# Reading an antibody interface on a helical target

The target was the small subunit of exodeoxyribonuclease 7 from Gemella: MSKENFETSLMNLEKIVAELESGKLSLEDSLERYKQGIDLIKNCNALIENAEKEVAKLTKDFKDNE

The starting binder was an antibody Fv, with heavy and light variable domains: VH: EVQLVESGGGLVQPGGSLRLSCEASEIDIDSYFMNWVRQAPGKGLEWVSIIWLDGSTNYADSVKGRFTISRDNSKNTMYLQMNSLRAEDTAVYYCARGRSLSTIKFWGQGTLVTVSS VL: QSVLTQPPSVSAAPGQKVTISCSGSSSNIGRWDVSWYQQLPGTAPKLLIYDNNERASGIPDRFSGSKSGTSATLGITGLQTGDEADYYCGTFDYSLNHIVFGGGTKLTVL

Backbone model:
Amino acid sequence: MSKENFETSLMNLEKIVAELESGKLSLEDSLERYKQGIDLIKNCNALIENAEKEVAKLTKDFKDNE
Amino acid sequence: EVQLVESGGGLVQPGGSLRLSCEASEIDIDSYFMNWVRQAPGKGLEWVSIIWLDGSTNYADSVKGRFTISRDNSKNTMYLQMNSLRAEDTAVYYCARGRSLSTIKFWGQGTLVTVSS
Amino acid sequence: QSVLTQPPSVSAAPGQKVTISCSGSSSNIGRWDVSWYQQLPGTAPKLLIYDNNERASGIPDRFSGSKSGTSATLGITGLQTGDEADYYCGTFDYSLNHIVFGGGTKLTVL
């Protein structure tokens, strides 16, 4: 499980934002792009949150071994 | 009326190769998360591969190193190159257009791949 | 051994109600919207429910969905023989970084 997953989500989110900002999408297409973007943001947040949990676990393990 | 039409399935011996195609209409395939999902006879749905909006790809562990997903945007067609086929790869293969990361909105009719001596 | 767990089969008489459960984890259902797919015999799957509880176009209101914690439920009321099908739940899993499915539930209308 890797930072590649985070970077993939971020790169795809950037593509979606560019499409939405173009002003060229129909209303229906814009709503689907928006949902895709929300899911990518959600995935980025999940990956950050999981990384924060792993850091907290390592910090606890270090303290317990003192 | 979005349509996804798979083709390229057939009977092949173990160790052989096949290339599946999925031709899309009414949508541009590079605008959606596009997936291959397979279903062995009498079994459930198994995710196989995704091609992301930026063209990056992921694979199920069971097919990594043997299968390659790709797309040709000028033909509005997605492909699955399947090499080193095994009996356990026998399945109906579906082209699947994501509405989002969590949801498939459109499914093709499927193409049958049979791997048998 | 699907990532999401569903009962292998359910059954009920015409006109009755059934529920189909889908059990996952914090990396999938606990964080992501759930979809449901209907696969009639000999056909491709079809989107039935998305975003936990939204019906796809043309799906009657006898079909409903809900999610709580790491589990989701498909409800079908007023059962008809035409509802006999396999039903799959699906969602995203951020640890696997792809869509995952339940093992499927065969609905029999007796």
């Amino acid at each position: 499980m890797s930072k590649e997953n985070f970077e993939t989500s971020l790169m795809n989110l950037e593509k979606i934002v560019a499409e939405l900002e173009s002003g060229k999408l129909s209303l229906e297409d814009s709503l689907e792009r928006y949902k895709q973007g929300i899911d990518l943001i959600k995935n980025c947040n999940a990956l950050i949150e999981n990384a924060e949990k792993e850091v907290a676990k390592l910090t606890k393990d270090f303290k317990d071994n003192e | 009326e979005v349509q996804l039409v798979e083709s390229g399935g057939g009977l092949v011996q173990p160790g052989g190769s096949l290339r599946l195609s999925c031709e899309a209409s009414e949508i541009d395939i590079d605008s959606y998360f596009m997936n291959w999902v397979r279903q062995a006879p009498g079994k459930g749905l198994e995710w196989v591969s995704i091609i992301w909006l930026d063209g990056s790809t992921n694979y199920a562990d069971s097919v990594k190193g043997r299968f390659t997903i790709s797309r040709d945007n000028s033909k509005n067609t997605m492909y699955l190159q399947m090499n080193s086929l095994r009996a356990e790869d026998t399945a109906v293969y579906y082209c699947a257009r994501g509405r989002s990361l969590s949801t498939i909105k459109f499914w093709g009719q499927g193409t049958l791949v049979t791997v048998s001596s | 051994q699907s990532v999401l767990t569903q009962p292998p089969s359910v059954s009920a008489a015409p006109g009755q109600k059934v529920t189909i459960s889908c059990s996952g984890s914090s990396s999938n259902i606990g964080r992501w919207d759930v979809s449901w797919y209907q696969q009639l015999p000999g056909t491709a799957p079809k989107l039935l429910i998305y975003d936990n509880n939204e019906r796809a176009s043309g799906i009657p209101d006898r079909f409903s969905g809900s999610k709580s914690g790491t589990s989701a439920t498909l409800g079908i009321t007023g059962l008809q023989t035409g509802d006999e099908a396999d039903y799959y739940c699906g969602t995203f899993d951020y640890s696997l970084n792809h869509i995952v499915f339940g093992g499927g539930t065969k609905l029999t209308v007796l």

The site lay on the target's helices. The heavy chain met one stretch around Asn12 and another from Glu32 to Leu40, while the light chain reached Asn5 and covered Lys35 through Asn50. Residues are numbered sequentially along each chain, without an antibody numbering scheme. Binder residues are labelled heavy or light, and unlabelled residues belong to the target.

All structures and binding effects described here were computed, and none was measured. Each candidate was built from the current lead, initially the starting Fv, and compared with it.

## Charged and aliphatic contacts across the site

The first candidate combined light Arg31Met and light Asp33Arg. Light Arg31 had rested against Ala46 and formed a salt bridge with Glu49, while light Asp33 had paired with Lys35. Predicted binding was reduced, and the candidate was dropped. The methionine touched Lys42 and Ala46, and the new arginine paired with Asp39, but both original salt bridges were gone. Heavy Phe33 and heavy Trp52 also lost Leu40. The new charge pair apparently did not repay these losses.

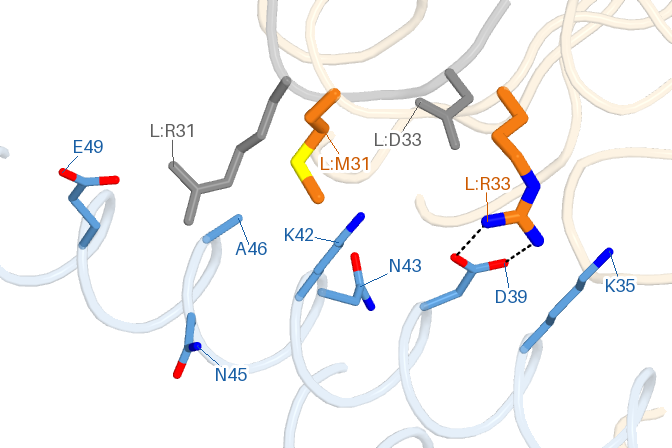
Light Arg31Met and light Asp33Arg are shown near Lys35, Asp39, Lys42, Ala46 and Glu49, with old side chains gray, new ones orange and target residues blue. The close-ups each come from a single predicted structure, whose polar contacts are dashed; the text counts only contacts that most of the models share.

Heavy Leu53Asn altered a CDR-H2 residue that lay against Asn12, Lys15 and Ile16 and made a backbone hydrogen bond to Asn12. Predicted binding was essentially unchanged, so leucine stayed. Asparagine kept the backbone bond but gave up the packing, while CDR-H1 gained contacts with Lys15 and Arg33. Either the leucine side chain contributed little or these gains offset its loss.

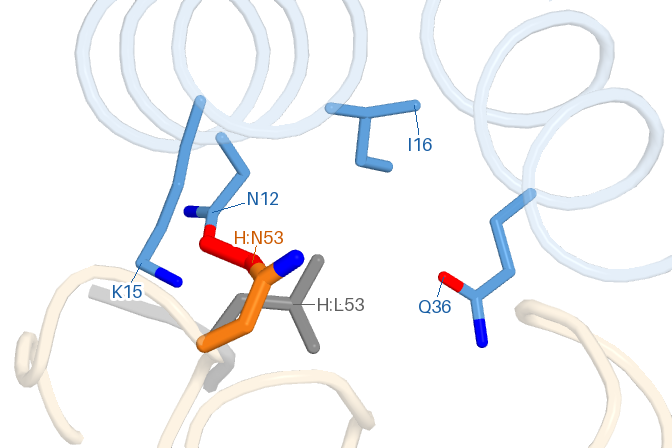
Heavy Leu53Asn is shown with Asn12, Lys15 and Ile16.

Heavy Leu101Asn made the same substitution in CDR-H3, where leucine touched Asp39 and Leu40 and its backbone hydrogen-bonded to Asp39. This candidate was less likely to bind, by the model, and was set aside. Asparagine preserved the Asp39 contacts, but neither it nor heavy Trp52 reached Leu40. A polar amide was probably a poor cover for this hydrophobic spot.

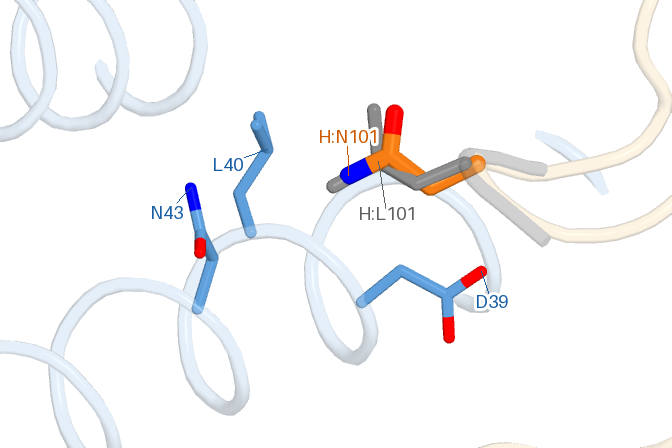
Heavy Leu101Asn is shown beside Asp39, Leu40 and Asn43.

Light Asp33Met came together with light Ser95Gly. The aspartate had been bridged to Lys35, and the serine had no consistent partner. Predicted binding fell sharply, and the pair was rejected. The model could not place this binder reliably, leaving no contacts to interpret. Removing the salt bridge was a plausible cause, although glycine could also have loosened CDR-L3.

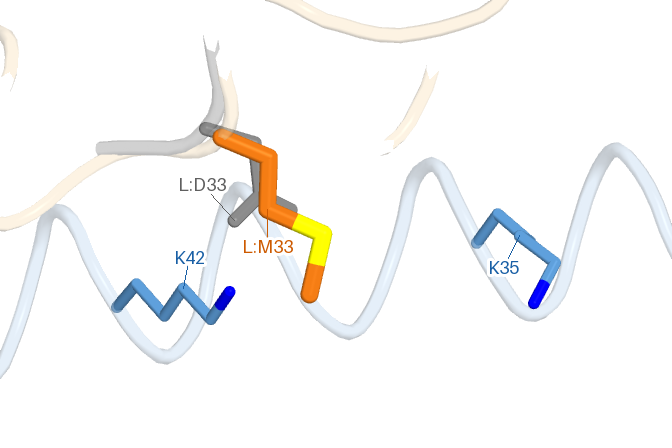
Light Asp33Met is shown with Lys35 and Lys42.

## The patch around Glu32, Arg33 and Lys35

Heavy Arg99Trp replaced a CDR-H3 arginine that lay against Lys35, putting like charges close together. The candidate was about as likely to bind as the current lead, by the model, and was not adopted. Tryptophan removed the charge conflict and touched both Glu32 and Lys35, but heavy Trp52 lost Leu40. The bulky ring may have cost as much elsewhere as it gained locally.

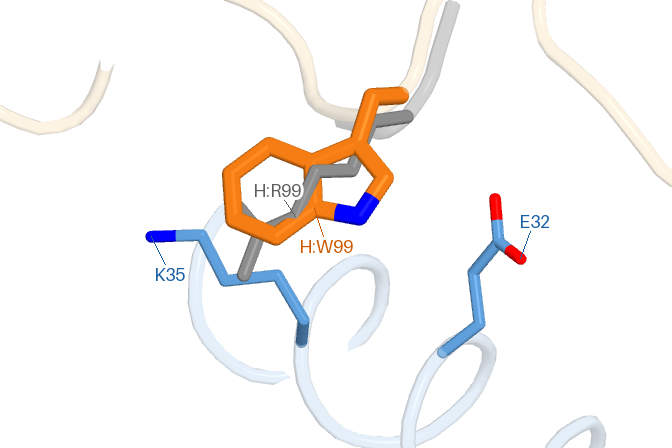
Heavy Arg99Trp is shown next to Glu32 and Lys35.

Heavy Arg99Tyr put a different ring in place of the same arginine beside Lys35. The mutation was predicted to boost binding, and this candidate became the current lead. Tyrosine also lay across Glu32 and Lys35, this time with no contacts lost elsewhere. Charged side chains have methylene stems that can support an aromatic ring, and tyrosine seemed to use that surface and relieve the repulsion without disturbing its neighbors.

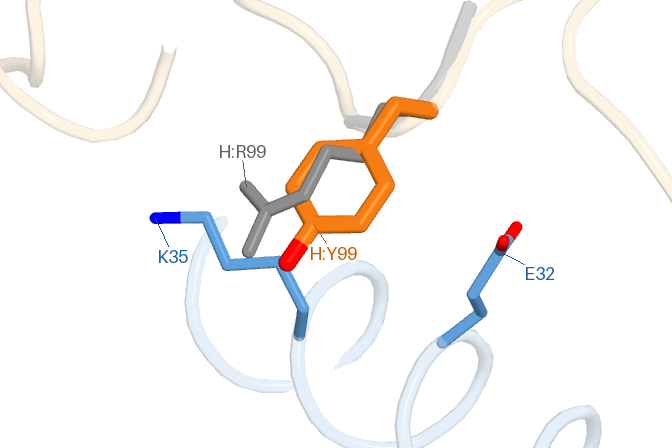
Heavy Arg99Tyr is shown next to Glu32 and Lys35.

The next candidate joined heavy Ser31Glu to light Asp51Ala. The serine had hydrogen-bonded to Arg33, and the aspartate had formed a salt bridge with Lys35. Together the mutations were predicted to diminish binding, and neither was kept. Glutamate gained a salt bridge to Arg33 but came close to the similarly charged Glu19, while alanine made no lasting contact. The repulsion, the lost Lys35 pairing or both could have been responsible.

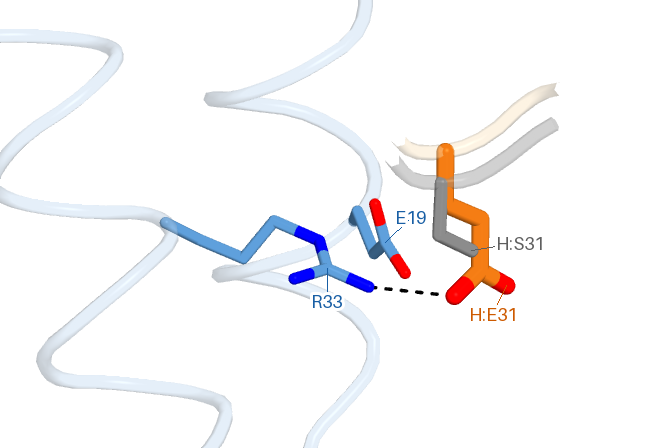
Heavy Ser31Glu is shown with Glu19 and Arg33.

Heavy Tyr99Leu exchanged the ring spanning Glu32 and Lys35 for a branched aliphatic group. Predicted binding declined, so tyrosine remained. Leucine touched only Lys35, and light Asp33 lost its salt bridge to that lysine. Being uncharged and hydrophobic was apparently not enough here, and the reach and flat shape of tyrosine probably mattered too.

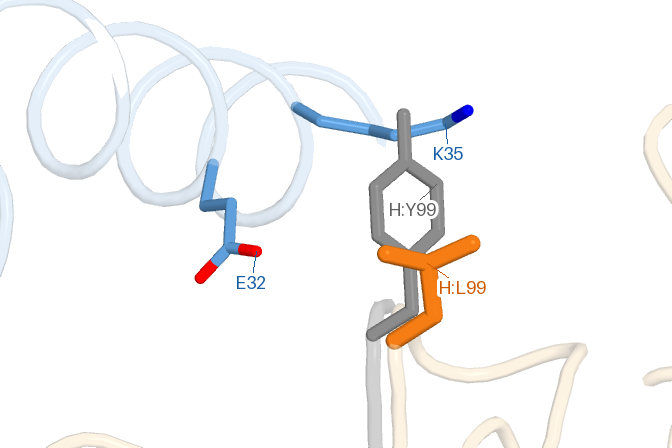
Heavy Tyr99Leu is shown beside Glu32 and Lys35.

## The Asn12 helix and the light-chain rim

Heavy Leu53Trp was paired with light Asn97Ser. The leucine had touched Lys15 and Ile16, with its backbone bonded to Asn12, and the asparagine had hydrogen-bonded to Asn5 and Asn43. By the model, the result was less likely to bind, and it was discarded. Tryptophan spread as far as Glu19 and Arg33, but heavy Ser31 lost its bond to Arg33. Serine held Asn5 and touched Met1, yet missed Asn43. A wider footprint seemingly could not replace well-placed hydrogen bonds, though the mutations were not tested separately.

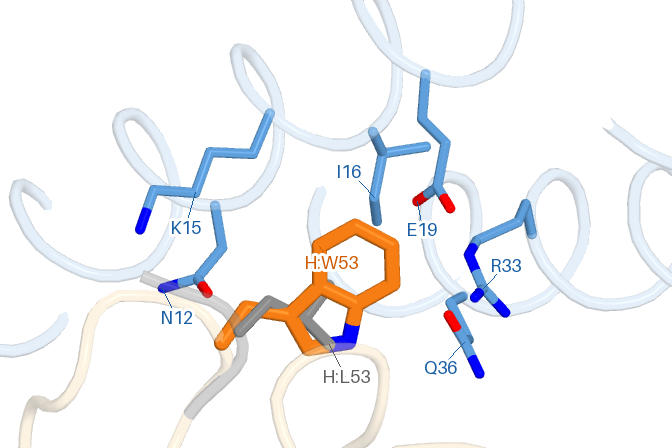
Heavy Leu53Trp is shown among Asn12, Lys15, Ile16, Glu19 and Arg33.

Heavy Trp52Tyr and light Phe92Thr made two aromatic residues smaller. The tryptophan had covered Thr8, Asn12 and Leu40, and the phenylalanine had leaned on Asn43. Predicted binding was reduced, and the current lead stood. Tyrosine only grazed Asn12, threonine found no stable partner, and neighboring residues lost contacts with Asn5, Lys15 and Asn43. The smaller side chains probably left the interface underfilled.

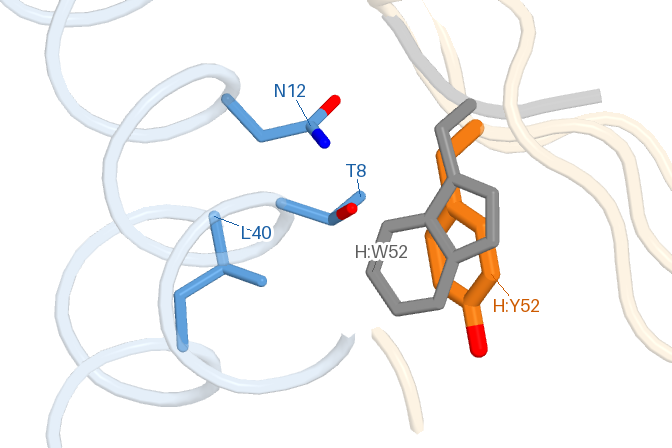
Heavy Trp52Tyr is shown with Thr8, Asn12 and Leu40.

Light Arg31Tyr was combined with light Ile99Ser. The arginine had touched Ala46, paired with Glu49 and made a backbone hydrogen bond to Lys42, whereas the isoleucine had no regular target contact. Predicted binding stayed about level, and neither mutation was carried forward. Tyrosine gave up Glu49 but lay against Lys42 and Ala46 and added a hydrogen bond to the Lys42 backbone. Serine made no steady contact, and gains and losses elsewhere were mixed. The Glu49 salt bridge therefore looked replaceable.

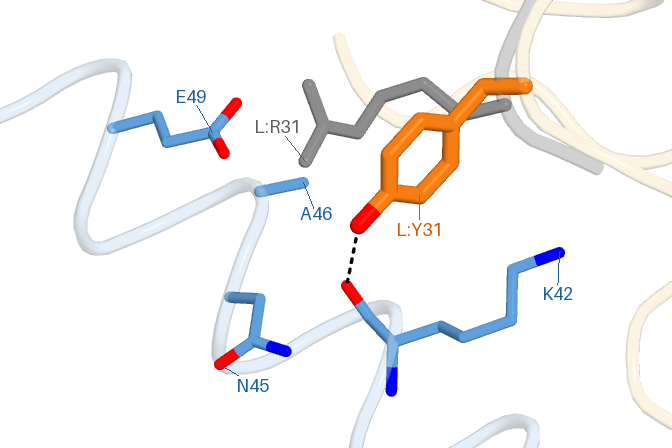
Light Arg31Tyr is shown near Lys42, Ala46 and Glu49.

Light Tyr94Phe and light Ser95Arg changed adjacent positions in CDR-L3. The tyrosine had rested on Ala46 and Asn50, while the serine had no settled partner. Predicted binding improved, and both mutations entered the current lead. Phenylalanine preserved the ring's contacts, and arginine reached out to hydrogen-bond with Asn50. That added bond offered the simplest explanation, although the gain could be assigned only to the pair.

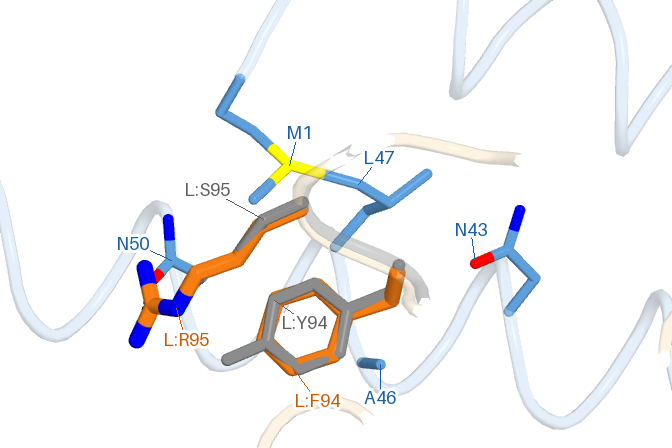
Light Tyr94Phe and light Ser95Arg are shown with Asn43, Ala46, Leu47 and Asn50.

## Along the helix from Glu32 to Asn50

Heavy Phe33Lys and heavy Ser102Asp introduced charges near the middle of the site. The phenylalanine had lain against Gln36 and Leu40, and the serine had just brushed Asp39. The candidate was far less likely to bind, by the model, and was rejected. No dependable bound arrangement emerged. Lysine in place of a packed ring and aspartate near Asp39 were both chemically suspect, but no contacts were available to confirm either explanation.

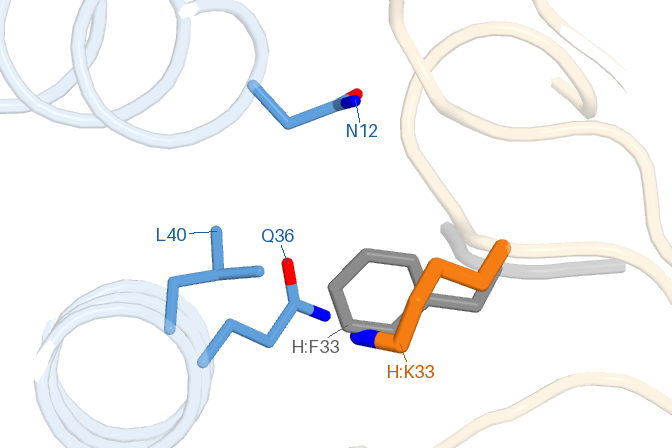
Heavy Phe33Lys is shown with Asn12, Gln36 and Leu40.

Light Phe94Asp and light Arg95His replaced the ring on Ala46 and Asn50 and the arginine bonded to Asn50. Predicted binding was much the same, and the current lead was retained. The positions traded roles: aspartate touched Ala46 and supplied the hydrogen bond to Asn50, while histidine lay against Asn50. This edge appeared to accept quite different chemistry when Asn50 had both packing and a polar partner.

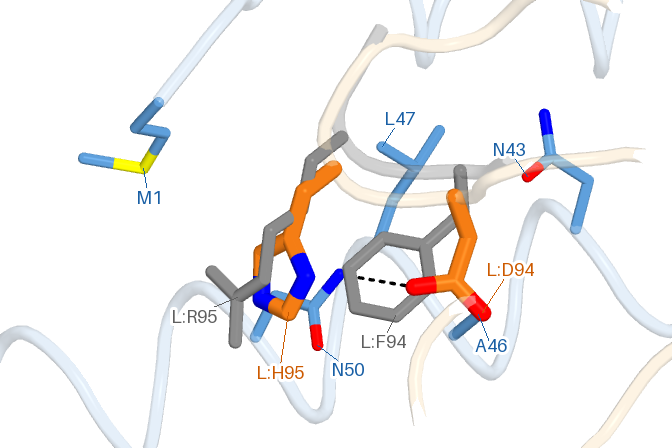
Light Phe94Asp and light Arg95His are shown with Asn43, Ala46, Leu47 and Asn50.

Heavy Gly98Leu was accompanied by light Trp32Phe. The glycine had made only slight contact with Gln36, and the tryptophan had covered Asp39, Lys42 and Asn43. The pair was predicted to boost binding and became part of the current lead. Leucine still only skimmed Gln36, while phenylalanine kept Lys42 and Asn43 but left Asp39. Elsewhere, heavy Phe33 traded Leu40 for Asn12 and Ile16, heavy Tyr32 gained a hydrogen bond to Asp29, and bonds from heavy Ser31 and light Arg31 were lost. The local contacts did not explain the gain, which may have come from a subtle reseating of the loops.

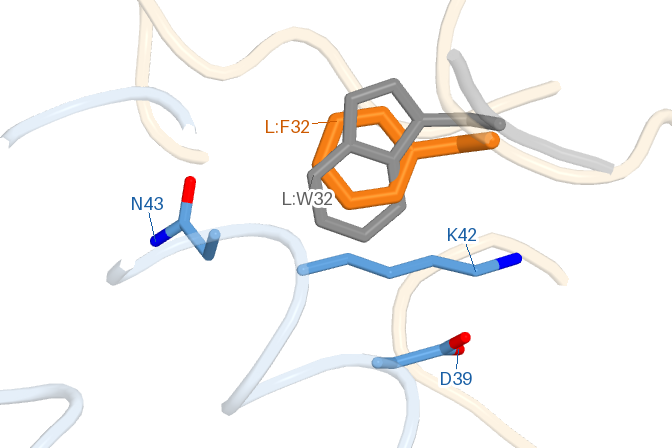
Light Trp32Phe is shown beside Asp39, Lys42 and Asn43.

Heavy Phe33Asp was tested with light Asn97Met. The phenylalanine now touched Asn12, Ile16 and Gln36, and the asparagine was hydrogen-bonded to Asn5 and Asn43. Predicted binding dropped steeply, and both mutations were discarded. Aspartate bonded to Gln36 but lost the ring's packing, and methionine touched Asn5 without either hydrogen bond. Heavy Tyr99 also lost a backbone bond to Gln36. Each substitution probably brought the opposite chemistry to what its surroundings favored, and their shares of the loss could not be separated.

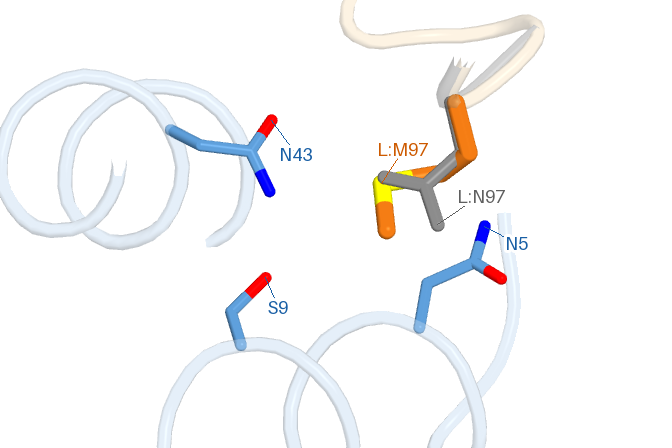
Light Asn97Met is shown with Asn5, Ser9 and Asn43.

Heavy Tyr99Asn shortened the residue that lay across Glu32 and Lys35 and bonded through its backbone to Gln36. The mutation was predicted to diminish binding, so tyrosine stayed. Asparagine touched only Glu32, while heavy Phe33 lost Ile16 and heavy Lys105 lost a salt bridge to Glu28. Like leucine, it seemed too small to span the patch.

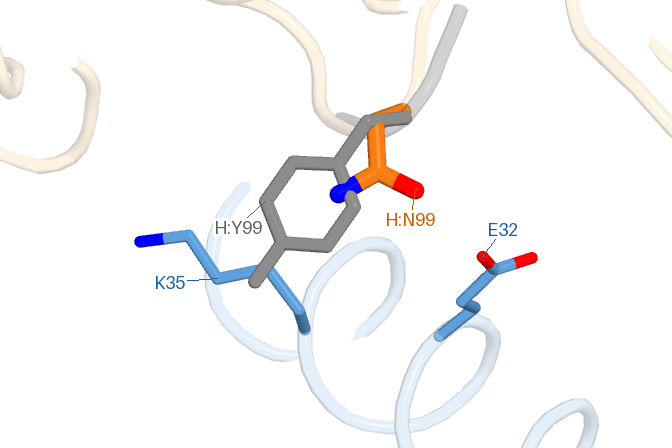
Heavy Tyr99Asn is shown next to Glu32 and Lys35.

## The whole interface

The best design carried heavy Gly98Leu and heavy Arg99Tyr, together with light Trp32Phe, light Tyr94Phe and light Ser95Arg. Its predicted binding was greatly improved over the start, and its interface was modelled with confidence.

The final sequence was: VH: EVQLVESGGGLVQPGGSLRLSCEASEIDIDSYFMNWVRQAPGKGLEWVSIIWLDGSTNYADSVKGRFTISRDNSKNTMYLQMNSLRAEDTAVYYCARLYSLSTIKFWGQGTLVTVSS VL: QSVLTQPPSVSAAPGQKVTISCSGSSSNIGRFDVSWYQQLPGTAPKLLIYDNNERASGIPDRFSGSKSGTSATLGITGLQTGDEADYYCGTFDFRLNHIVFGGGTKLTVL

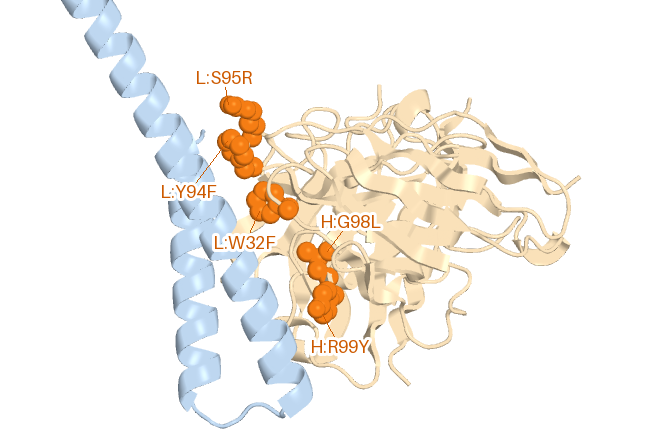
The final complex is shown with the target pale blue, the binder pale orange and the side chains that differ from the start as orange spheres.

The clearest preferences came from single mutations in CDR-H3. The predictions favored tyrosine at heavy 99, across Glu32 and Lys35, over arginine, the bulkier tryptophan and smaller residues. They also favored a hydrophobic leucine at heavy 101, against Leu40.

Paired mutations suggested the rest, with less certainty. The predictions favored keeping aspartates at light 33 and light 51 beside Lys35, aromatic bulk at heavy 33, heavy 52 and light 92, and asparagine at light 97 to bridge Asn5 and Asn43. Leucine at heavy 98 and phenylalanine at light 32 were favored together. Heavy Arg97 and heavy Lys105 paired with Glu32, and heavy Asp54 bonded to Asn12, but these were never varied.

The edges allowed more freedom. Heavy 53 tolerated asparagine, light 31 tolerated tyrosine, and light 94 and light 95 accepted different pairs that both touched and hydrogen-bonded to Asn50. The predictions argued against placing a charge at heavy 33, removing the acidic partners of Lys35, or giving up central packing and hydrogen bonds in exchange for new contacts at the rim.